A binder at this site on the Corynebacterium 6-O-methylguanine DNA methyltransferase faced a mixed chemical problem. Nonpolar leucine, isoleucine and proline side chains lay among carboxylates and exposed loop backbone, and covering such polar groups costs energy unless they find new partners.

Target sequence: MSEPEDVAQHVLNIAALIPPGNVSTYGEVGKAAGVGPRQVGSIMRQWGSRVSWWRVIKADGTSHDFDRAQAHWEAEGIPLRGKAVRMDLCGLDHKDLGNIAKQ

Starting minibinder, 93 residues: PPPTPAEQRLAILRRSIVRIIEYFERGEEVPAESILSVLRRYREARGEDLSEVDALKTPEAVDAFLQRLRESGEYRAIKAQHRLDERRAAERQ

The predicted pose of the binder on its target:
């Protein structure tokens, strides 16, 4: 079985910290993991199916795959405005993620 | 000392409840299922009975619950602890 390299695994571990009902962004996950948002995006495209990818979204609250994300968001009670997640109600920034990671 | 994972989870949930009540007070709509998800997760994380939340079956029932909650001692405590959570988080930065 193929495994992600160390930096990709770190990004996936950070993404896995996002609890059900909350989301974060590529940029904020990147800040928590020490990489840029484009690299987070690349890692999520390649490996995101192994984690709760619908909880890592664009800064404007939208998903690259709204149809698939919508079912997950609805199941977790993630609040929406139109096709975008209400980031003000459920968004986690890199400081939130860092605090969760510290345990 | 940093918060435990359980304490951090509660801090996040309290933040969400405060924001929901603020939106409710301003007349801004939040979908009822989203409110229920937050309320249920909060009560569950505290080990509290879920029957009151699980009995809320309509948007009107959720609104009535929020009206009672915002005037309650429970909410006053949530809001006070949220302020402390934010102060402690800022001190750790």
């Amino acid at each position: 079985m193929s495994e992600p390299e160390d930096v990709a695994q770190h990004v996936l571990n950070i993404a896995a910290l996002i609890p059900p009902g909350n989301v974060s962004t590529y940029g904020e996950v990147g800040k928590a993991a020490g990489v840029g948002p484009r690299q987070v995006g690349s890692i999520m495209r390649q490996w995101g199916s192994r984690v709760s990818w619908w909880r890592v979204i664009k800064a404007d609250g939208t998903s690259h795959d709204f149809d698939r994300a919508q079912a997950h968001w609805e199941a977790e009670g993630i609040p929406l405005r139109g096709k975008a997640v209400r980031m003000d109600l459920c968004g986690l920034d890199h400081k939130d993620l860092g605090n969760i990671a510290k345990q | 000392p940093p918060p435990t994972p359980a304490e951090q989870r509660l801090a996040i949930l309290r933040r969400s409840i405060v924001r929901i009540i603020e939106y409710f007070e301003r007349g801004e709509e939040v979908p009822a299922e989203s409110i229920l998800s937050v309320l249920r997760r909060y009560r569950e994380a505290r080990g509290e009975d879920l029957s009151e939340v699980d009995a809320l079956k309509t948007p009107e029932a959720v609104d009535a619950f929020l009206q009672r909650l915002r005037e309650s001692g429970e909410y006053r405590a949530i809001k006070a602890q949220h302020r402390l959570d934010e102060r402690r988080a800022a001190e750790r930065q």

All structures and outcomes here came from computational prediction, and nothing was measured in a laboratory. Initially, the binder's first helix lay along target residues from D88 to Q103 and reached the P19 to N22 loop, while its second helix met that loop and the stretch from E76 to P79. Every mutation was made in the binder, on the best design so far.

## Design 1: T4K, R9A, R15K, S16A

Introduced into the starting design, T4K, R9A, R15K and S16A produced a large loss in predicted binding. T4 had only grazed the target, but R9 had hydrogen-bonded to target P20 and N22, R15 to G91 and S16 to L89, and R15 had formed a salt bridge with D96. No reliable complex emerged, perhaps because so much polar chemistry changed together.

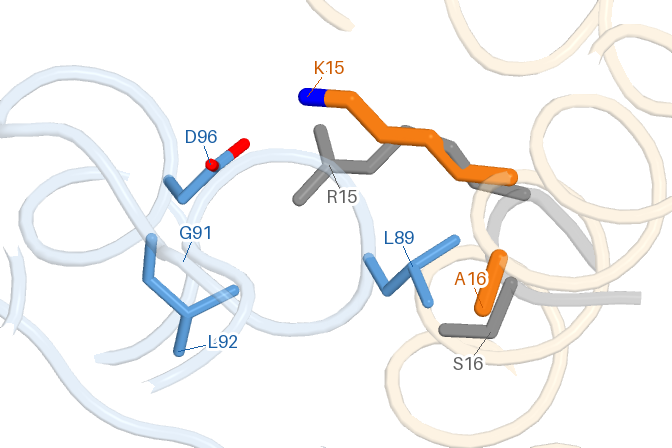
R15K and S16A, with old side chains in gray, new ones in orange, and target L89, G91, L92 and D96 in blue. Each close-up shows one of several predicted models, with close polar atoms joined by dashes; a bond that most other predictions lack is treated as absent in the text.

## Design 2: R9L, V38T

R9L with V38T seemed to help predicted binding, and both were carried forward. In helix 1, leucine gave up arginine's hydrogen bonds but still rested against target P19, a plausible nonpolar match, while binder R41 gained a hydrogen bond to target N22. Position 38, in helix 2, had no lasting contact before or after. Neither mutation could be credited alone.

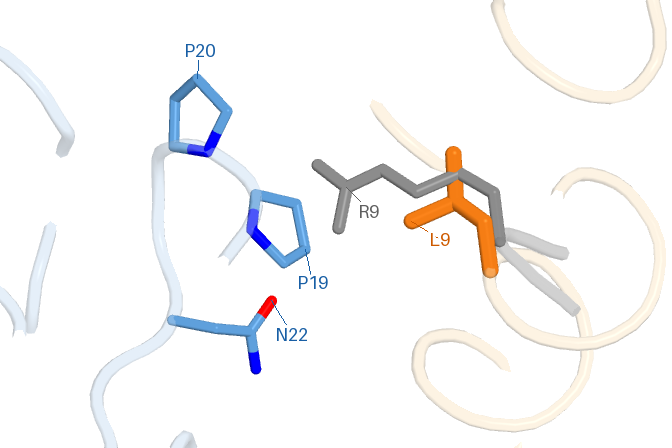
R9L beside target P19, P20 and N22.

## Design 3: I12Y, Y23F

Once I12Y and Y23F were made, the modelled interaction was severely undermined, leaving no dependable placement. In helix 1, I12 had nestled against target L92 and I100, where tyrosine may have fitted poorly. Phenylalanine also lacked the hydroxyl that Y23 had offered to target D88.

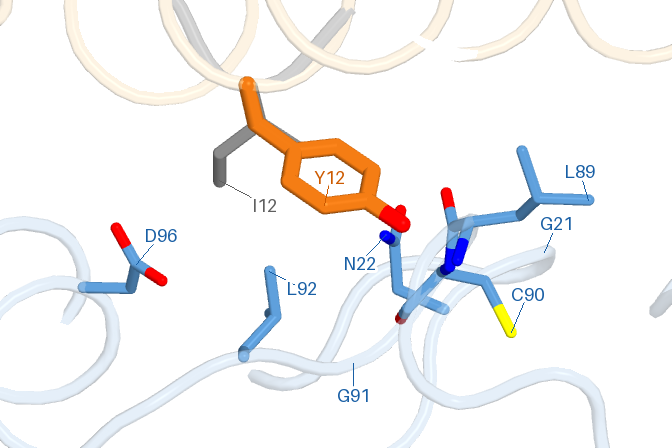
I12Y overlaid on the earlier pose, near target N22, L89, L92 and D96.

## Design 4: P2E

The consequence of P2E was greatly weakened predicted binding, with the binder's position left uncertain. P2, in the N-terminal loop, had leaned against target K102. Glutamate might have been expected to suit a lysine, so the contacts did not explain the loss.

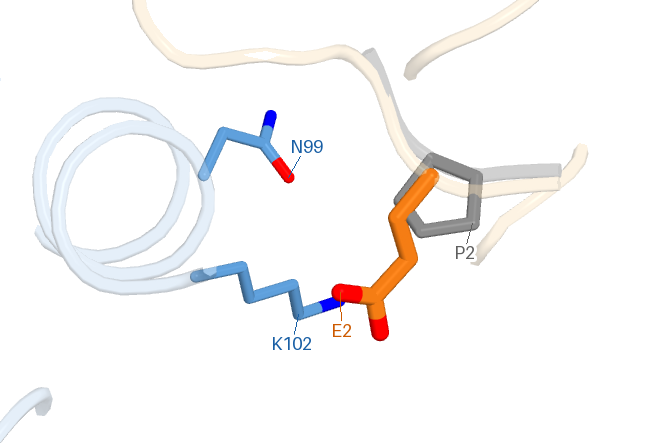
P2E overlaid on the earlier pose, with target N99 and K102.

## Design 5: R19Y, P31F

R19Y with P31F probably impaired binding severely, according to a prediction that yielded no trustworthy complex. R19 in helix 1 had hydrogen-bonded to the backbone of target D88, and loop residue P31 had brushed target P79. Losing either the arginine or the rigid proline could have been responsible.

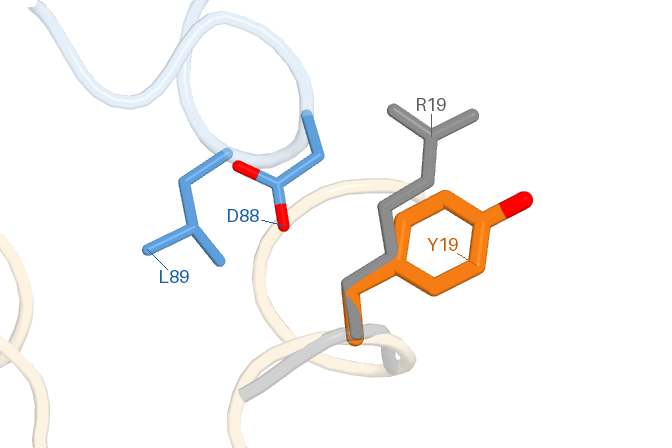
R19Y overlaid on the earlier pose, with target D88 and L89.

## Design 6: I12V, R41P

Introduced into the best design so far, I12V and R41P caused a large computed loss and left no clear binding mode. Valine shortened the side chain facing target L92 and I100. Proline removed the means by which R41 had bonded to target P20 and N22, and may have distorted helix 2.

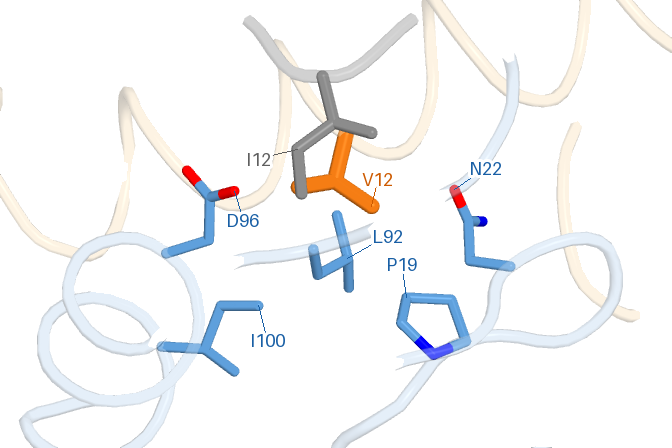
I12V among target P19, N22, L92, D96 and I100.

## Design 7: Q8E, Y23E

Q8E with Y23E seemed to hurt predicted binding badly, and the binder could not be reliably placed. In helix 1, Q8 had lain against target N99 and I100, and Y23 against D88 and L89. The new carboxylates may have been repelled by target D96 and D88.

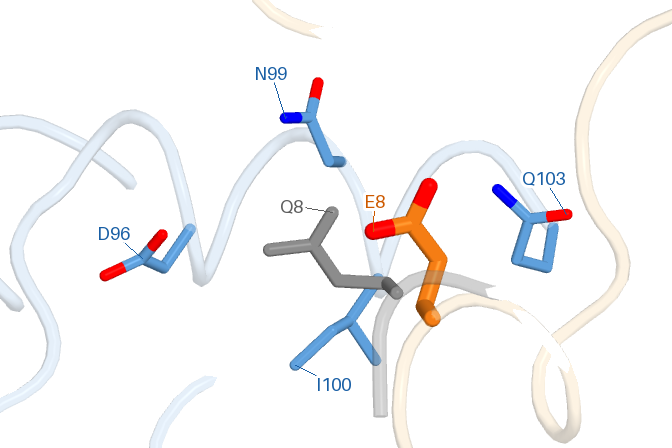
Q8E beside target D96, N99, I100 and Q103.

## Design 8: I12N, I20V, S37T, R41K

Once I12N, I20V, S37T and R41K were made, the predicted interaction was far weaker and its geometry unresolved. Asparagine put a polar amide where I12 had met target L92 and I100. The milder substitutions altered binder residues that had touched target L89 (I20), E76 (S37) and the P20 loop (R41), so the cause remained open.

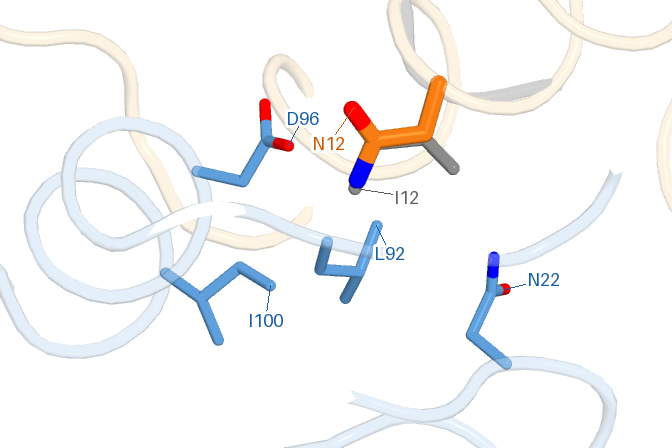
I12N overlaid on the earlier pose, with target N22, L92, D96 and I100.

## Design 9: I12V, Y23N, V30Y, S34I

The result of I12V, Y23N, V30Y and S34I was much weaker computed binding, without a credible docked structure. Binder Y23 and V30 had covered target L89, I12 had covered L92 and I100, and S34 had hydrogen-bonded to the G77 backbone. Reshaping these surfaces while removing the serine hydroxyl plausibly spoiled the fit.

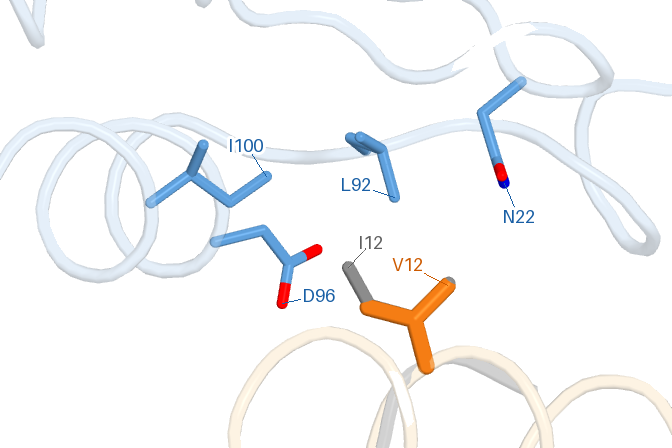
I12V overlaid on the earlier pose, with target N22, L92, D96 and I100.

## Design 10: R19Q

R19Q probably impaired binding, and by a wide predicted margin. Glutamine kept the hydrogen bond to the backbone of target D88, yet the binder shifted. Arginine's reach, or its positive charge beside an acidic residue, apparently mattered beyond that bond.

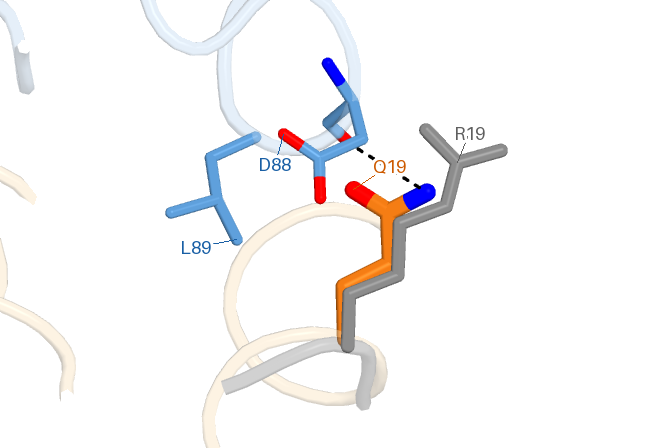
R19Q beside target D88 and L89.

## Design 11: R41P

Introduced alone, R41P produced a large loss in predicted binding and no settled complex. It was therefore damaging even without the I12V of design 6. Proline could not donate arginine's hydrogen bonds to target P20 and N22, and its ring likely strained helix 2.

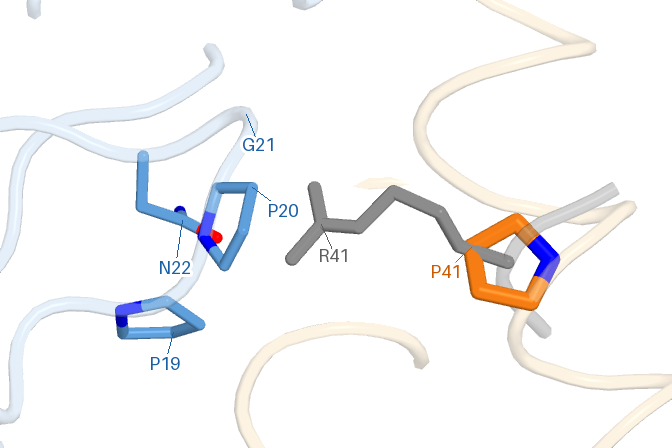
R41P overlaid on the earlier pose, with target P19, P20, G21 and N22.

## Design 12: I12Y, R19N

I12Y with R19N seemed to hurt modelled binding greatly, leaving the arrangement in doubt. Tyrosine again replaced the isoleucine facing target L92 and I100. Asparagine, like the earlier replacements for R19, lacked the charge and reach that may have suited target D88.

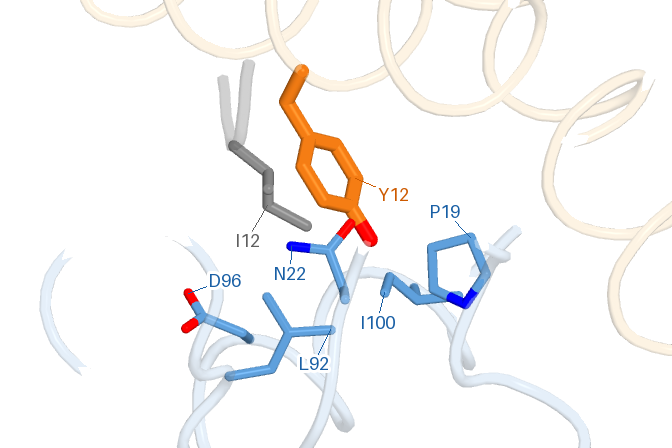
I12Y among target P19, N22, L92, D96 and I100.

## Design 13: A11I

Once A11I was made, the predicted interaction was greatly strengthened, and this became the best design so far. Neither side chain at this helix 1 position touched the target consistently, so direct contacts did not explain the gain. Isoleucine may have steadied the helix bearing binder Q8, I12 and R15.

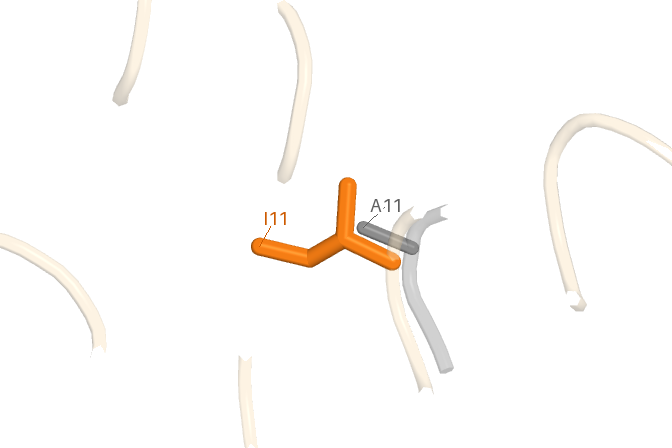
A11I, with no target residue close enough to be drawn.

## Design 14: Q8H

The consequence of Q8H was sharply weakened predicted binding. In the best design so far, Q8 hydrogen-bonded to target D96 and N99. Histidine touched both without bonding, and binder I12 lost contact with target I100. Although binder P5 and S16 gained contacts, the ring seemed a poor substitute for the flexible amide.

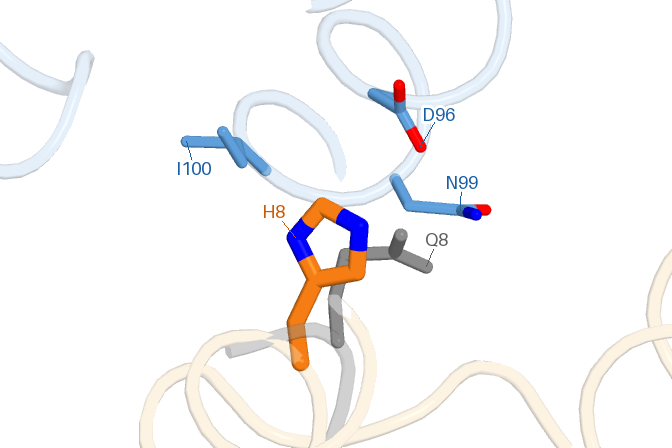
Q8H beside target D96, N99 and I100.

## Design 15: L13F, S37A, L50V, D63Y

L13F, S37A, L50V and D63Y probably improved binding, as computed, and all were carried forward. F13 in helix 1 just reached target N22, while A37 in helix 2 gave up serine's hydrogen bond to the target E76 backbone. Positions 50 and 63 stayed off the interface, and binder P5 gained contact with target I100. The contacts offered no clear explanation.

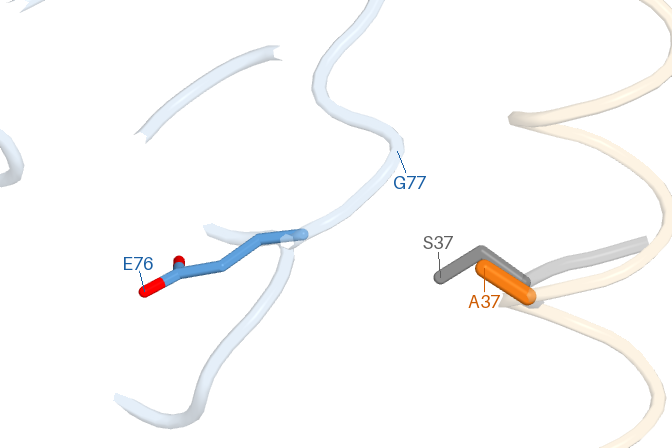
S37A beside target E76 and G77.

## Design 16: Q8E, L9F, E60A, E91A

Introduced together, Q8E, L9F, E60A and E91A produced a large predicted loss, with no convincing complex. Glutamate could not donate hydrogen bonds to target D96 as Q8 could, and phenylalanine added bulk where L9 had met target P19. Binder E60 and E91, in helices 4 and 5, had made no regular target contact.

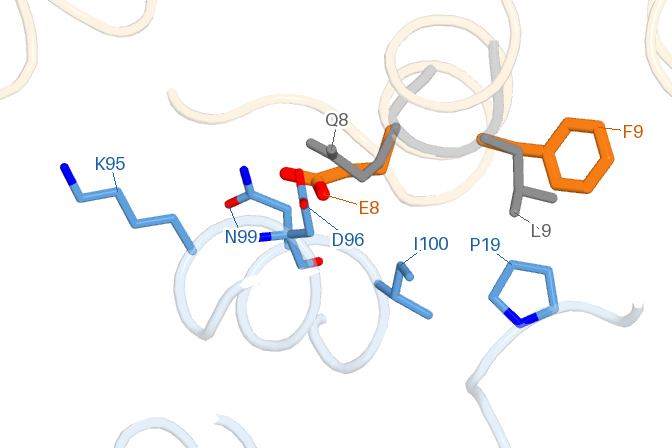
Q8E and L9F overlaid on the earlier pose, near target P19, D96, N99 and I100.

## Design 17: P5S, R15K, I20T, A37L

P5S, R15K, I20T and A37L seemed to hurt predicted binding. Serine lost proline's contact with target I100 and Q103, T20 no longer grazed target L89, and L37 only skimmed the surface. K15 retained the salt bridge to target D96, but the binder moved and Q8 exchanged its hydrogen bonds to D96 and N99 for bonding to the I100 backbone. Lost nonpolar contact may have allowed that slip.

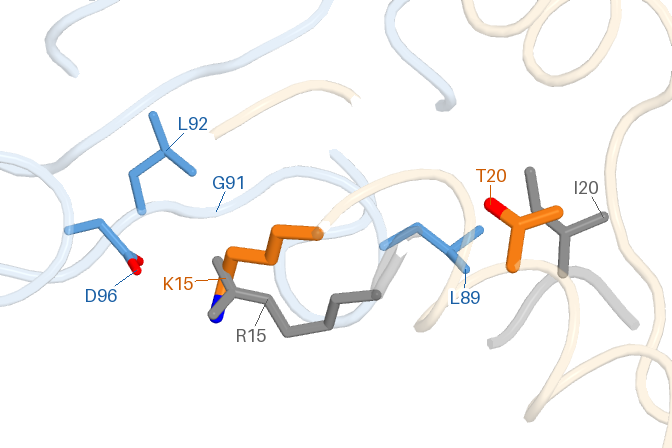
R15K and I20T with target L89, G91, L92 and D96.

## Design 18: Q8D, L9W

Once Q8D and L9W were made, the computed interaction was heavily undermined. Tryptophan lay against target P19 and P20 and hydrogen-bonded to the L17 backbone, but aspartate lost the bonds to target D96 and N99, and binder R19 lost its bond to D88. The new contacts apparently could not repay those losses.

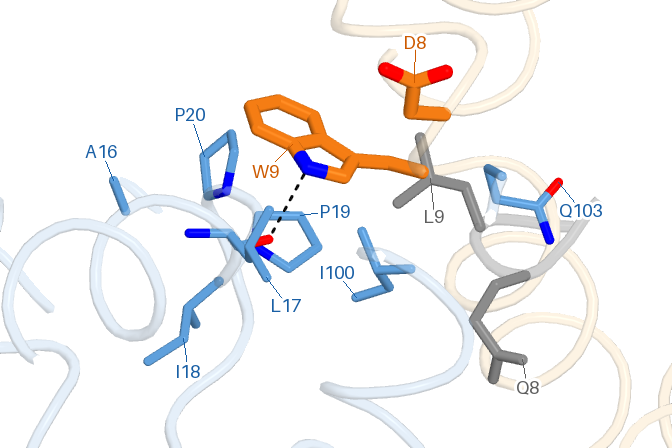
L9W and Q8D near target L17, P19, P20, I100 and Q103.

## Design 19: I11A, F13L, E25G, R88A

The result of I11A, F13L, E25G and R88A was weakened predicted binding. Of these binder residues, only F13 had even brushed the target, at N22, yet binder P5 lost contact with target I100, and I12 with D96. Undoing A11I, or placing glycine in helix 1, may have loosened that helix.

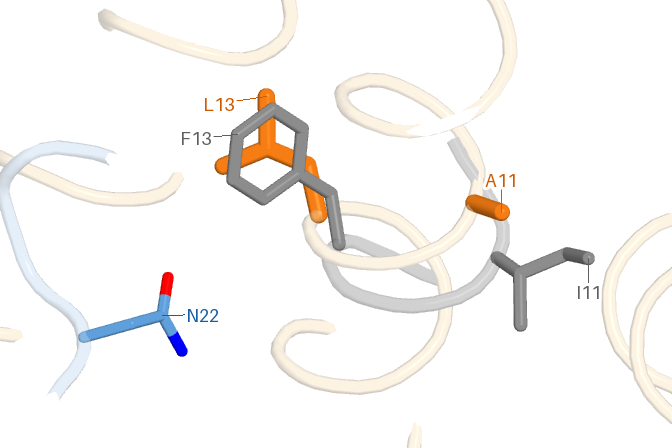
F13L and I11A with target N22.

## What the predictions favored

Design 15 was the best overall, with far better predicted binding than the start and a confidently modelled interface. It carried R9L, A11I, L13F, S37A, V38T, L50V and D63Y.

Final sequence: PPPTPAEQLLIIFRRSIVRIIEYFERGEEVPAESILATLRRYREARGEDVSEVDALKTPEAVYAFLQRLRESGEYRAIKAQHRLDERRAAERQ

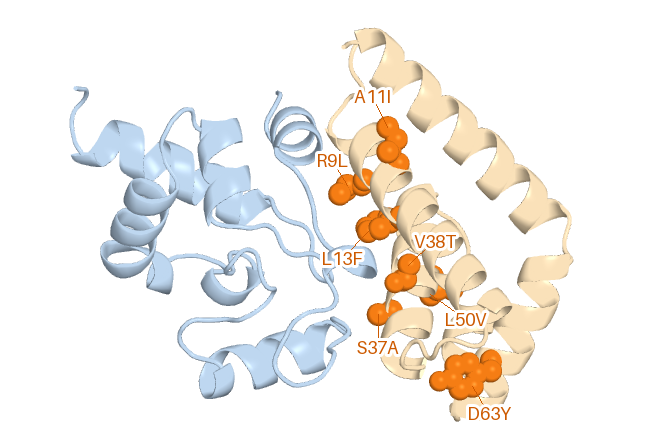
The final complex, with the target pale blue, the binder pale orange and side chains that differ from the start as orange spheres.

The predictions favored a first helix that matched the site's mixed chemistry. Its nonpolar P5, L9 and I12 covered target I100, P19 and L92. Around them stood hydrogen-bond donors: the Q8 amide for target D96 and N99, positive R15 for D96, the S16 hydroxyl for the L89 backbone, and R19 and aromatic Y23 for D88. Beyond that helix, binder V30 and P31 covered target L89 and P79, while S34 and R41 bonded to the target backbone at G77 and, in the final model, E76.

Single mutations gave the firmest evidence, favoring proline at binder position 2, glutamine at 8, isoleucine at the noncontacting position 11, and arginine at 19 and 41. Support for keeping I12 and Y23 came only from combined changes. The predictions argued against proline at 41 and a neutral residue at 19 and, less directly, against resizing I12 or placing carboxylates opposite target D88 and D96.